# Nanobody design against a YcfA family protein

The target is a bacterial protein of the YcfA family, possibly a single domain of it, and the binder is a 122-residue nanobody (VHH).

Target sequence: MFLAKYVTLSVTEIPPVQRSGSMKVREVINRLETDGWYLARTKGSHRQFKHPDKTGTVTVSGKPNVDVPIGTLKNIWRQAQLEEE

Starting binder: QVQLVESGGGLVQAGGSLRLSCAASGSISGVLFMGWYRQAPGKQRELVAVIFSNGKTNYADSVEGRSTISSDNAKNTVYLQLSSLKPEDTAVYYCNARLLNPSYPYWTDKYWGQGTQVTVSS

This is the structural model for those sequences.
Amino acid sequence: MFLAKYVTLSVTEIPPVQRSGSMKVREVINRLETDGWYLARTKGSHRQFKHPDKTGTVTVSGKPNVDVPIGTLKNIWRQAQLEEE
Amino acid sequence: QVQLVESGGGLVQAGGSLRLSCAASGSISGVLFMGWYRQAPGKQRELVAVIFSNGKTNYADSVEGRSTISSDNAKNTVYLQLSSLKPEDTAVYYCNARLLNPSYPYWTDKYWGQGTQVTVSS
């Protein structure tokens, strides 16, 4: 449990964000969490995530097993600062 | 295979303090962050505090200034110190851990404790 200071997440161990295809809401949330985004607040169907080292918030809405539209997904990655080129 | 056991809950008068403990056991590897959530009757579970693998912390607005999350690596234990307790802090408090899945790195394994009741009387 508090082996946290002995665990280092390297860039090669964290998969890149998906640029095409579909992702479920739960998969988007899991990817955010692996980067360090945590659920800070829920307002209705909107989940607001915060990060200890990044400014801003990321909002993810919808039921866990619903596909996230590609435009929404791209916006989520931009908000999360997880864009790869 | 991680097990989380909360302790330290109980009945306390308003203005009092409690320290909650979350002892972890099992195959602890790849902890991303751990946190405390709480759920009052008729309400959704809400964040109280979170501690990250790099030691950084964050708090819900409702408890900021009245709570401290900390860890003891030697005991595999995360603590939540609550002070200046109010009746609205009455809830079941749950420990939560997010670990990197060793077989699929962008999946997190989520573990919850059984919860510990905190009751604040006026």

The site spans a helical stretch of the target (N30 to T34), a strand (Y38 to T42) and nearby loops. Numbering is sequential along each chain and follows no antibody scheme. Nothing here is measured in a lab: structures and outcomes alike are computed predictions. Each step mutates the parent sequence, meaning the best design so far.

## CDR1 and CDR2

Step 1 combines F33K in CDR1 with F52H in CDR2. The starting binder has no reliable placement on the target, so neither phenylalanine has known partners. This form is predicted to grip the target less tightly and is dropped. It also lacks a reliable placement, leaving no contacts to explain the decline.

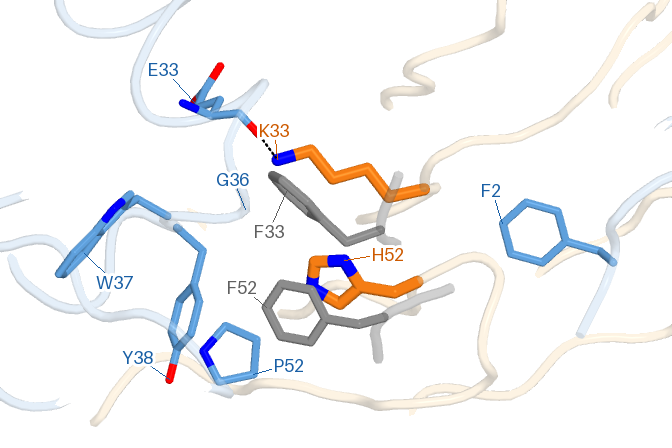
F33K and F52H, with old side chains in gray, new ones in orange, and target residues including E33, Y38 and P52 in blue. Dashes in these pictures mark polar contacts in a single prediction; a bond that most other predictions lack is treated as absent in the text.

Step 2 is L32I, at a CDR1 leucine whose partners are likewise unknown. The interface is predicted to bind far better, and this variant becomes the parent sequence. The binder now settles into a defined pose, although I32 only grazes the target's E33, T34 and G36. Isoleucine branches closer to the backbone than leucine, so it may help by shaping the loop.

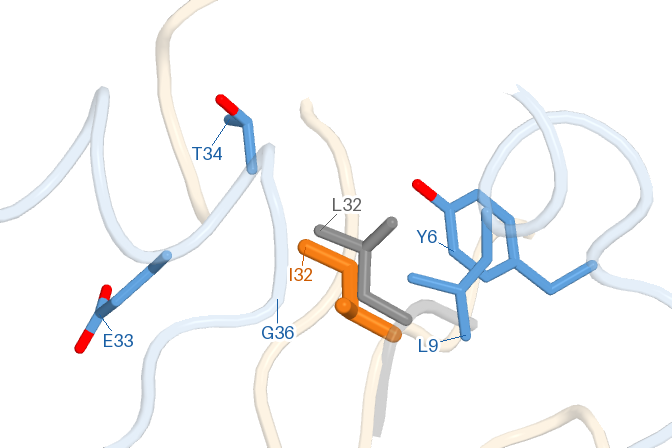
L32I with target residues E33, T34 and G36.

Step 3 is N58A, at a CDR2 asparagine resting against the target's Y38. The variant is expected to roughly equal the parent in binding and is not kept. Alanine still lies against Y38, suggesting that a small side chain is enough here.

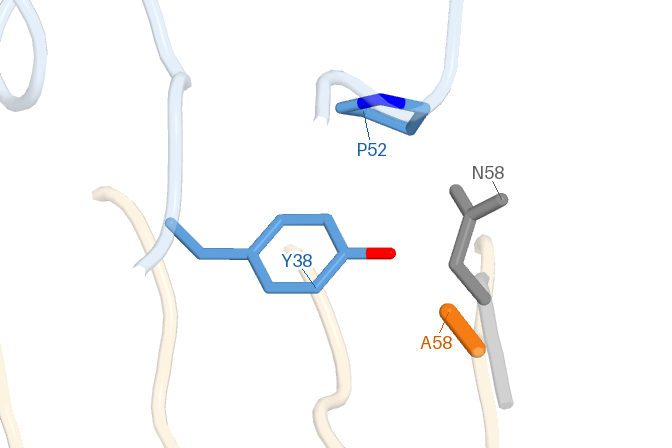
N58A with target residues Y38 and P52.

Step 4 makes G30R and I32R in CDR1, where the glycine brushes the target's Y6 and the isoleucine brushes E33, T34 and G36. Swapped into the parent, the pair impairs predicted binding and is discarded. Binder R30 grazes the target's T8, and R32 hydrogen-bonds to the backbone of T34 and D35. However, binder L100 leaves T34, and Y106 loses its hold on the target's P15 backbone and R31. The arginines may unsettle the neighbouring CDR3.

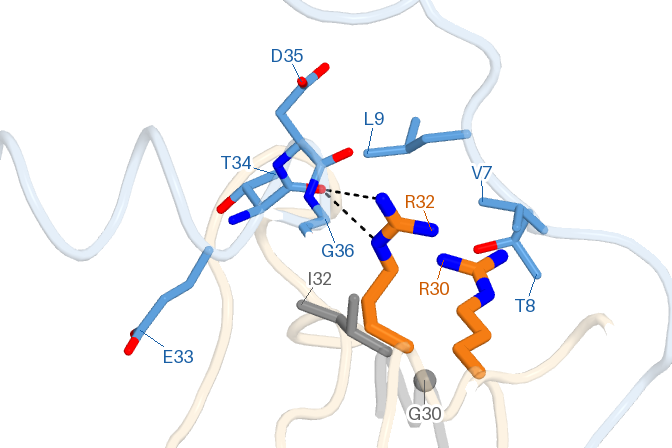
G30R and I32R with target residues T8, T34, D35 and G36.

## CDR3 and the surrounding loops

Step 5 is L100F, at a CDR3 leucine lying against the target's T34. This form is modelled to grip much less tightly, so the leucine stays. The ring reaches the target's L9 and I14 as well as T34, but hydrogen bonds from binder Y106 to the target's P15 backbone and from binder K110 to N30 disappear. A rigid ring probably gains its contacts by displacing the rest of the loop.

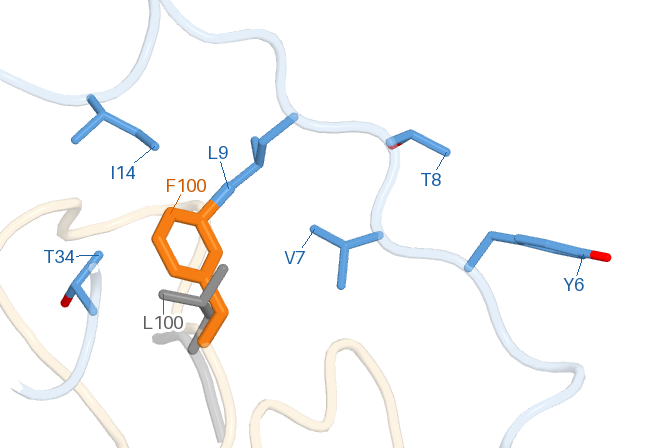
L100F with target residues L9, I14 and T34.

Step 6 is R98G, at a CDR3 arginine that packs against the target's E33 and forms a salt bridge with it. The interface is predicted to bind far worse, and the mutation is dropped. No reliable pose remains. Glycine removes both packing and charge and loosens the backbone, any of which could contribute.

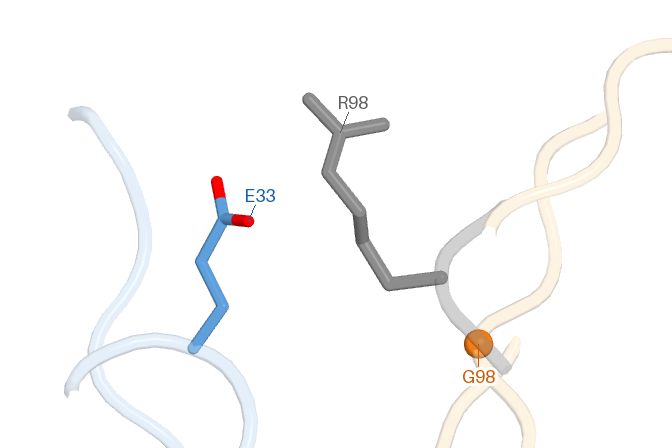
R98G with target residue E33.

Step 7 pairs I32L with N101S. The isoleucine lightly touches the target's E33, T34 and G36, while N101 in CDR3 has no lasting partner. The variant is expected to fall far short of the parent in binding and is set aside. The pose is lost, as with leucine in the starting binder, so the reversion is the likely cause.

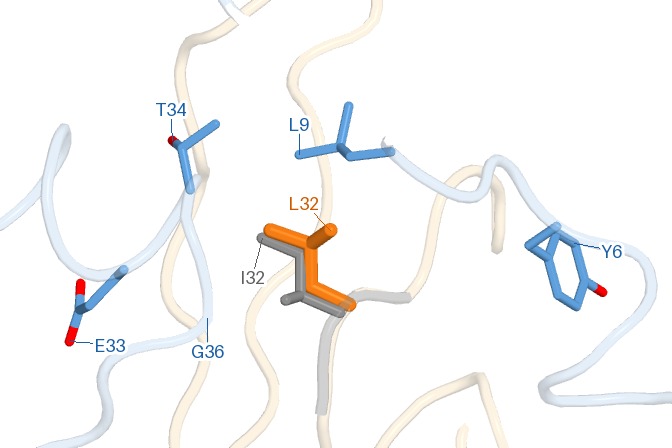
I32L with target residues E33, T34 and G36.

Step 8 combines F33L and N58Q, at binder residues that both lean on the target's Y38. The pair severely impairs predicted binding and is not kept. The binder again has no dependable placement. Losing an aromatic partner for Y38 or crowding it with a longer amide could each be responsible.

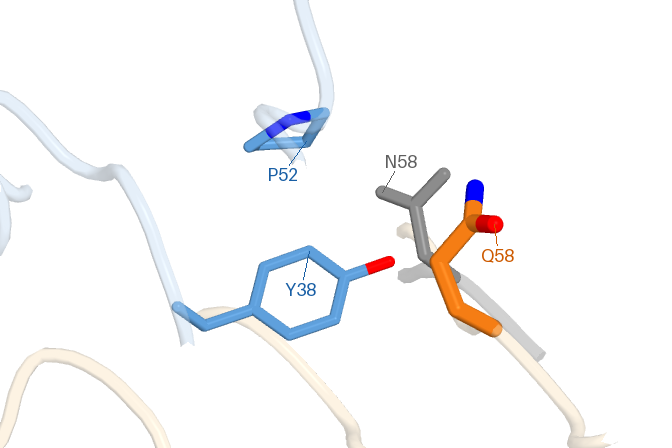
N58Q with target residues Y38 and P52.

Step 9 is N54L, at a CDR2 asparagine with no persistent target contact. This form is predicted to grip less tightly, so the parent stands. Leucine finds no partner either, and a distant hydrogen bond from the backbone of binder T108 to the target's N30 is lost. Local contacts do not explain the result.

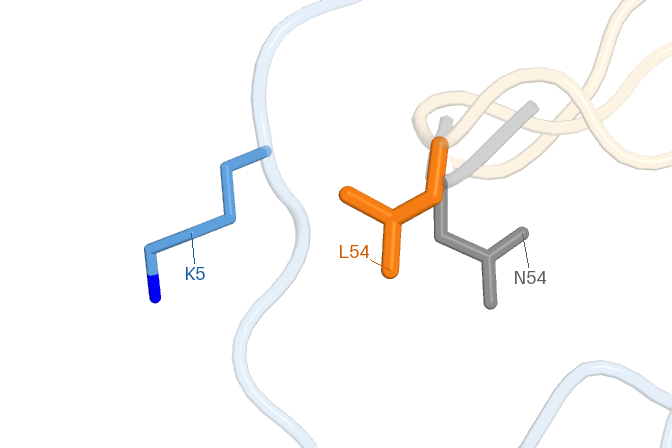
N54L with target residue K5.

Step 10 makes R98Y and Y106F in CDR3. R98 forms its salt bridge with the target's E33, while Y106 lies against I14, P15 and R31 and hydrogen-bonds to the P15 backbone. The modelled interface binds worse, and both mutations are dropped. The new rings keep the packing, but the salt bridge and hydrogen bond are gone. Either loss, or the ring's bulk at 98, could matter.

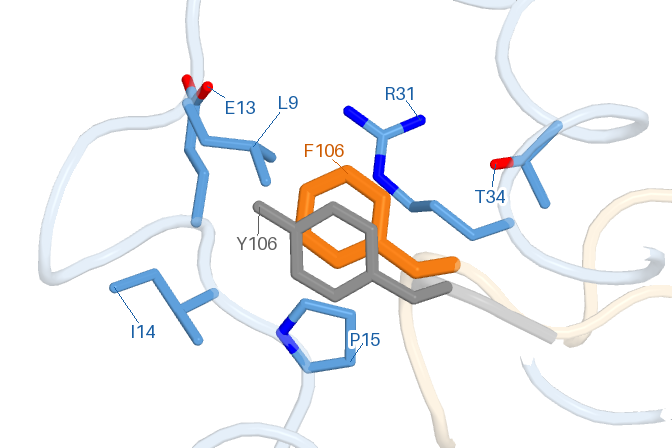
Y106F with target residues I14, P15 and R31, the old binder superimposed on the new pose.

Step 11 is W107D, at a CDR3 tryptophan covering the target's R26, E27 and N30. The variant is expected to fall short of the parent in binding and is discarded. Aspartate hydrogen-bonds to N30 but gives up that broad packing, and neighbouring binder residues Y106 and T108 lose hydrogen bonds. A negative charge may sit poorly near the target's E27 and E33.

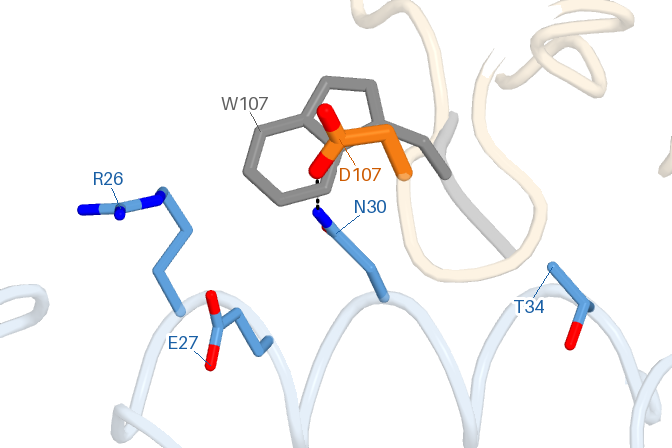
W107D with target residues R26, E27 and N30.

## Around the target's E33, Y38 and P52

Step 12 combines F52M and R98V. Binder F52 rests on the target's G36, Y38 and P52, and R98 pairs with E33. Together the mutations boost predicted binding, and both enter the parent sequence. M52 keeps G36 and P52, while V98 packs against E33 without a salt bridge, so that bridge is evidently dispensable. Binder F33 gains the target's E33 and W37, and I32 settles onto T34. The slimmer side chains may let CDR1 sit closer.

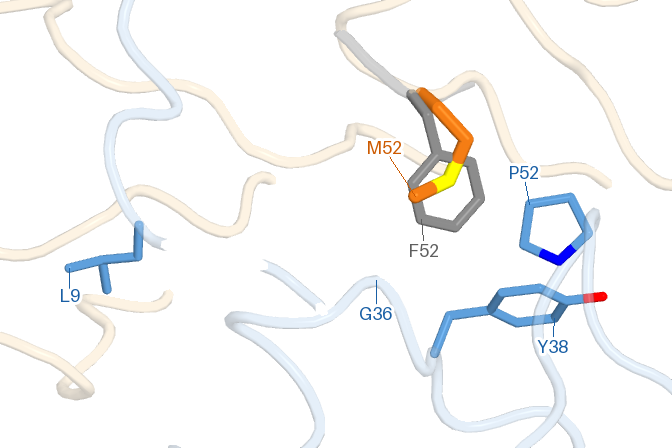
F52M with target residues G36, Y38 and P52.

Step 13 pairs N58F with Y106Q. N58 now hydrogen-bonds to the target's Y38 as well as packing against it, and Y106 lies on the target's L9, P15 and R31. This form is predicted to grip far less tightly and is not kept. F58 touches Y38 and K50 but cannot make the hydrogen bond, and Q106 only grazes the target's N30. Both added bulk at 58 and the missing ring at 106 are plausible causes.

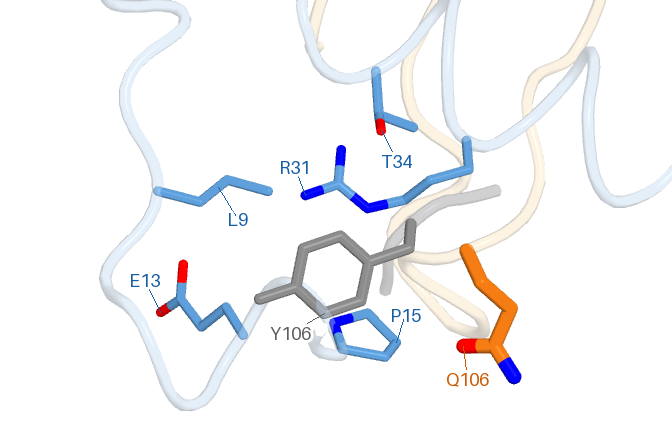
Y106Q with target residues L9, P15 and R31.

Step 14 makes I28V and N58L. I28 in CDR1 touches the target's F2, and N58 is bonded to Y38. The interface is computed to bind far worse, so the parent stays. V28 keeps F2, while L58 packs against the target's Y38 and P52 without the hydrogen bond. Since alanine was tolerated at 58 in an earlier parent, crowding seems likelier than the lost bond, though I28V may contribute.

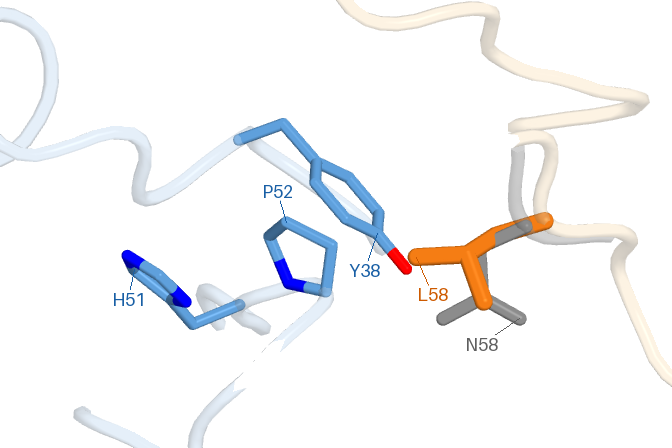
N58L with target residues Y38, H51 and P52.

## The loops facing the target's T34, I14 and P52

Step 15 combines N54T and L100R. In this parent, N54 brushes the target's D53, and L100 brushes L9 and T34. The variant is expected to surpass the parent in binding, and both mutations are carried forward. T54 has no lasting contact, whereas R100 hydrogen-bonds to the target's T34 backbone. The pose shifts, bringing binder T108 onto T34 and releasing contacts with the target's F2 and L3. Unlike phenylalanine, a flexible arginine may suit the exposed backbone at the helix end, but its effect is not separated from that of N54T.

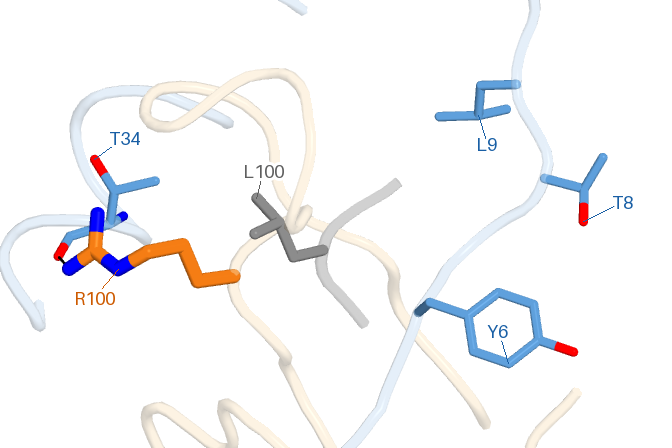
L100R with target residues T8, L9 and T34.

Step 16 pairs S27G with Y104F. S27 in CDR1 has no stable partner, and Y104 in CDR3 lies against the target's I14. The pair leaves predicted binding essentially unaltered and is not adopted. The pose moves, and neither new residue holds a contact, suggesting that this touch on I14 contributes little.

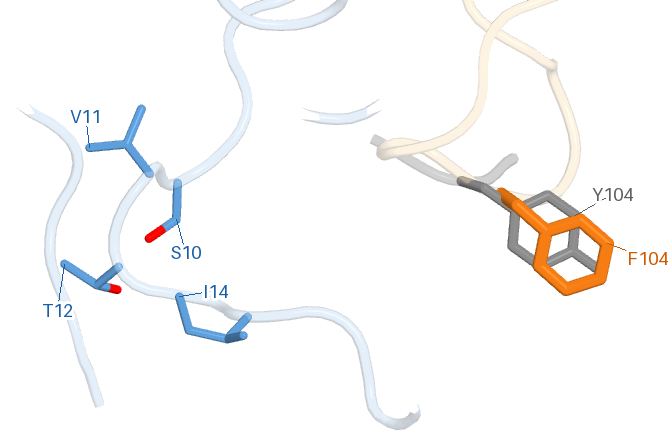
Y104F with target residues V11, T12 and I14.

Step 17 makes I28L and Y104L. I28 no longer has a steady partner, while Y104 touches the target's I14. This form is modelled to grip about as tightly, and the parent is retained. Neither leucine engages the target. In the shifted pose, binder Y106 picks up I14, which may compensate.

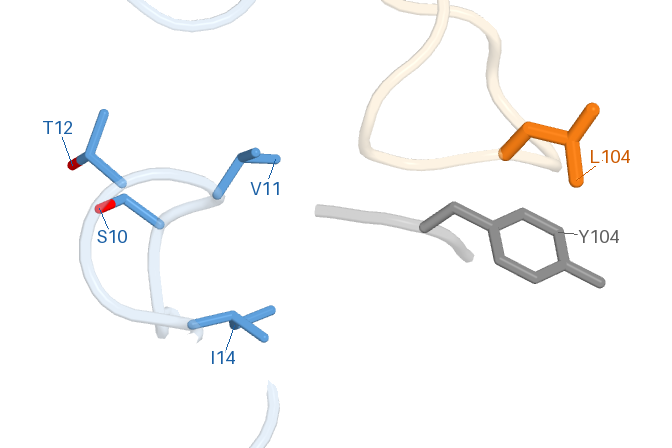
Y104L with target residues V11, T12 and I14.

Step 18 is W107S, at a tryptophan now packed against only the target's N30. The interface is predicted to bind no differently, and the mutation is not kept. Serine grazes N30 and T34, and the pose shifts so that binder A24, I28 and M34 meet the target's F2. The ring appears optional here. The contrast with W107D could reflect charge or the different parent.

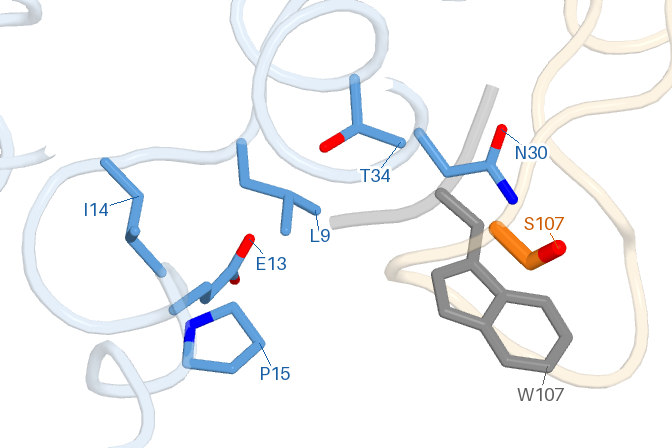
W107S with target residues N30 and T34.

Step 19 is the reversion M52F, at a methionine resting on the target's G36 and P52. The variant is expected to roughly equal the parent in binding, so methionine stays. Phenylalanine regains Y38, but the pose shifts and binder F33 loses the target's E33 and W37. This apparent trade hints that R98V drove the gain in step 12, although the parent has since changed.

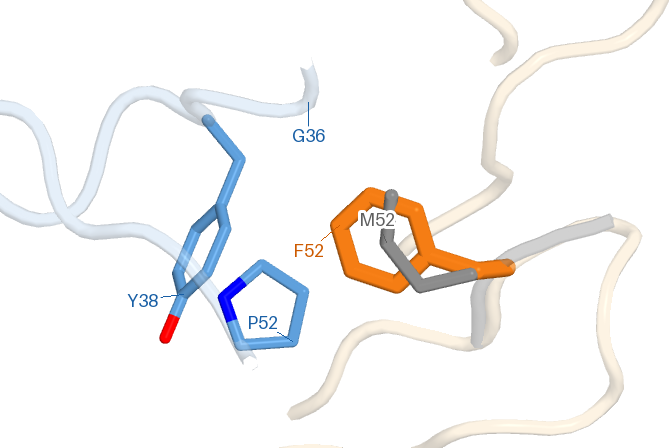
M52F with target residues G36, Y38 and P52, the old binder superimposed on the new pose.

## The whole interface

The best design overall comes from step 15 and carries L32I, F52M, N54T, R98V and L100R. It has a confidently modelled interface and is predicted to bind far better than the start.

Final binder: QVQLVESGGGLVQAGGSLRLSCAASGSISGVIFMGWYRQAPGKQRELVAVIMSTGKTNYADSVEGRSTISSDNAKNTVYLQLSSLKPEDTAVYYCNAVLRNPSYPYWTDKYWGQGTQVTVSS

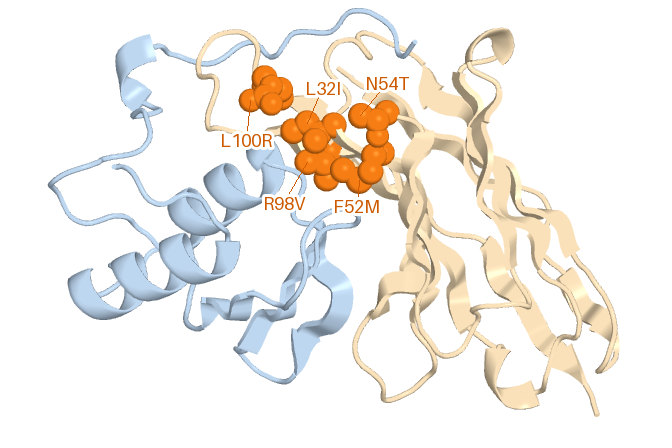
The final complex, with the target in pale blue, the binder in pale orange and side chains that differ from the start as orange spheres.

## What this target wants

On the target's helix, the predictions favor isoleucine at binder position 32 against T34, the clearest single gain. They also favor a compact valine at 98 against E33 and an arginine at 100 reaching the T34 backbone, though each arrived alongside another mutation. Binder T108 and K110, never varied, hydrogen-bond to the target's N30, and K110 supplies a salt bridge to E33. Binder Y106 covers the target's R31.

Along the strand, the modelled interface uses aromatic binder F33 and hydrophobic L47 and V50 around the target's Y38, with a small residue, asparagine or alanine, at 58. Framework residues Y37 and L47 bond to the target backbone at L39 and A40. Methionine or phenylalanine suits binder position 52 against the target's P52, and binder K56 pairs with D53.

Binder positions 27, 104 and 107 appear more forgiving. The predictions argue against leucine at 32 or 54, glycine at 98, phenylalanine at 100 and aspartate at 107. Larger residues at 58, replacements for F33 or Y106, and arginines at 30 and 32 are also suspect, although they were tested only in pairs.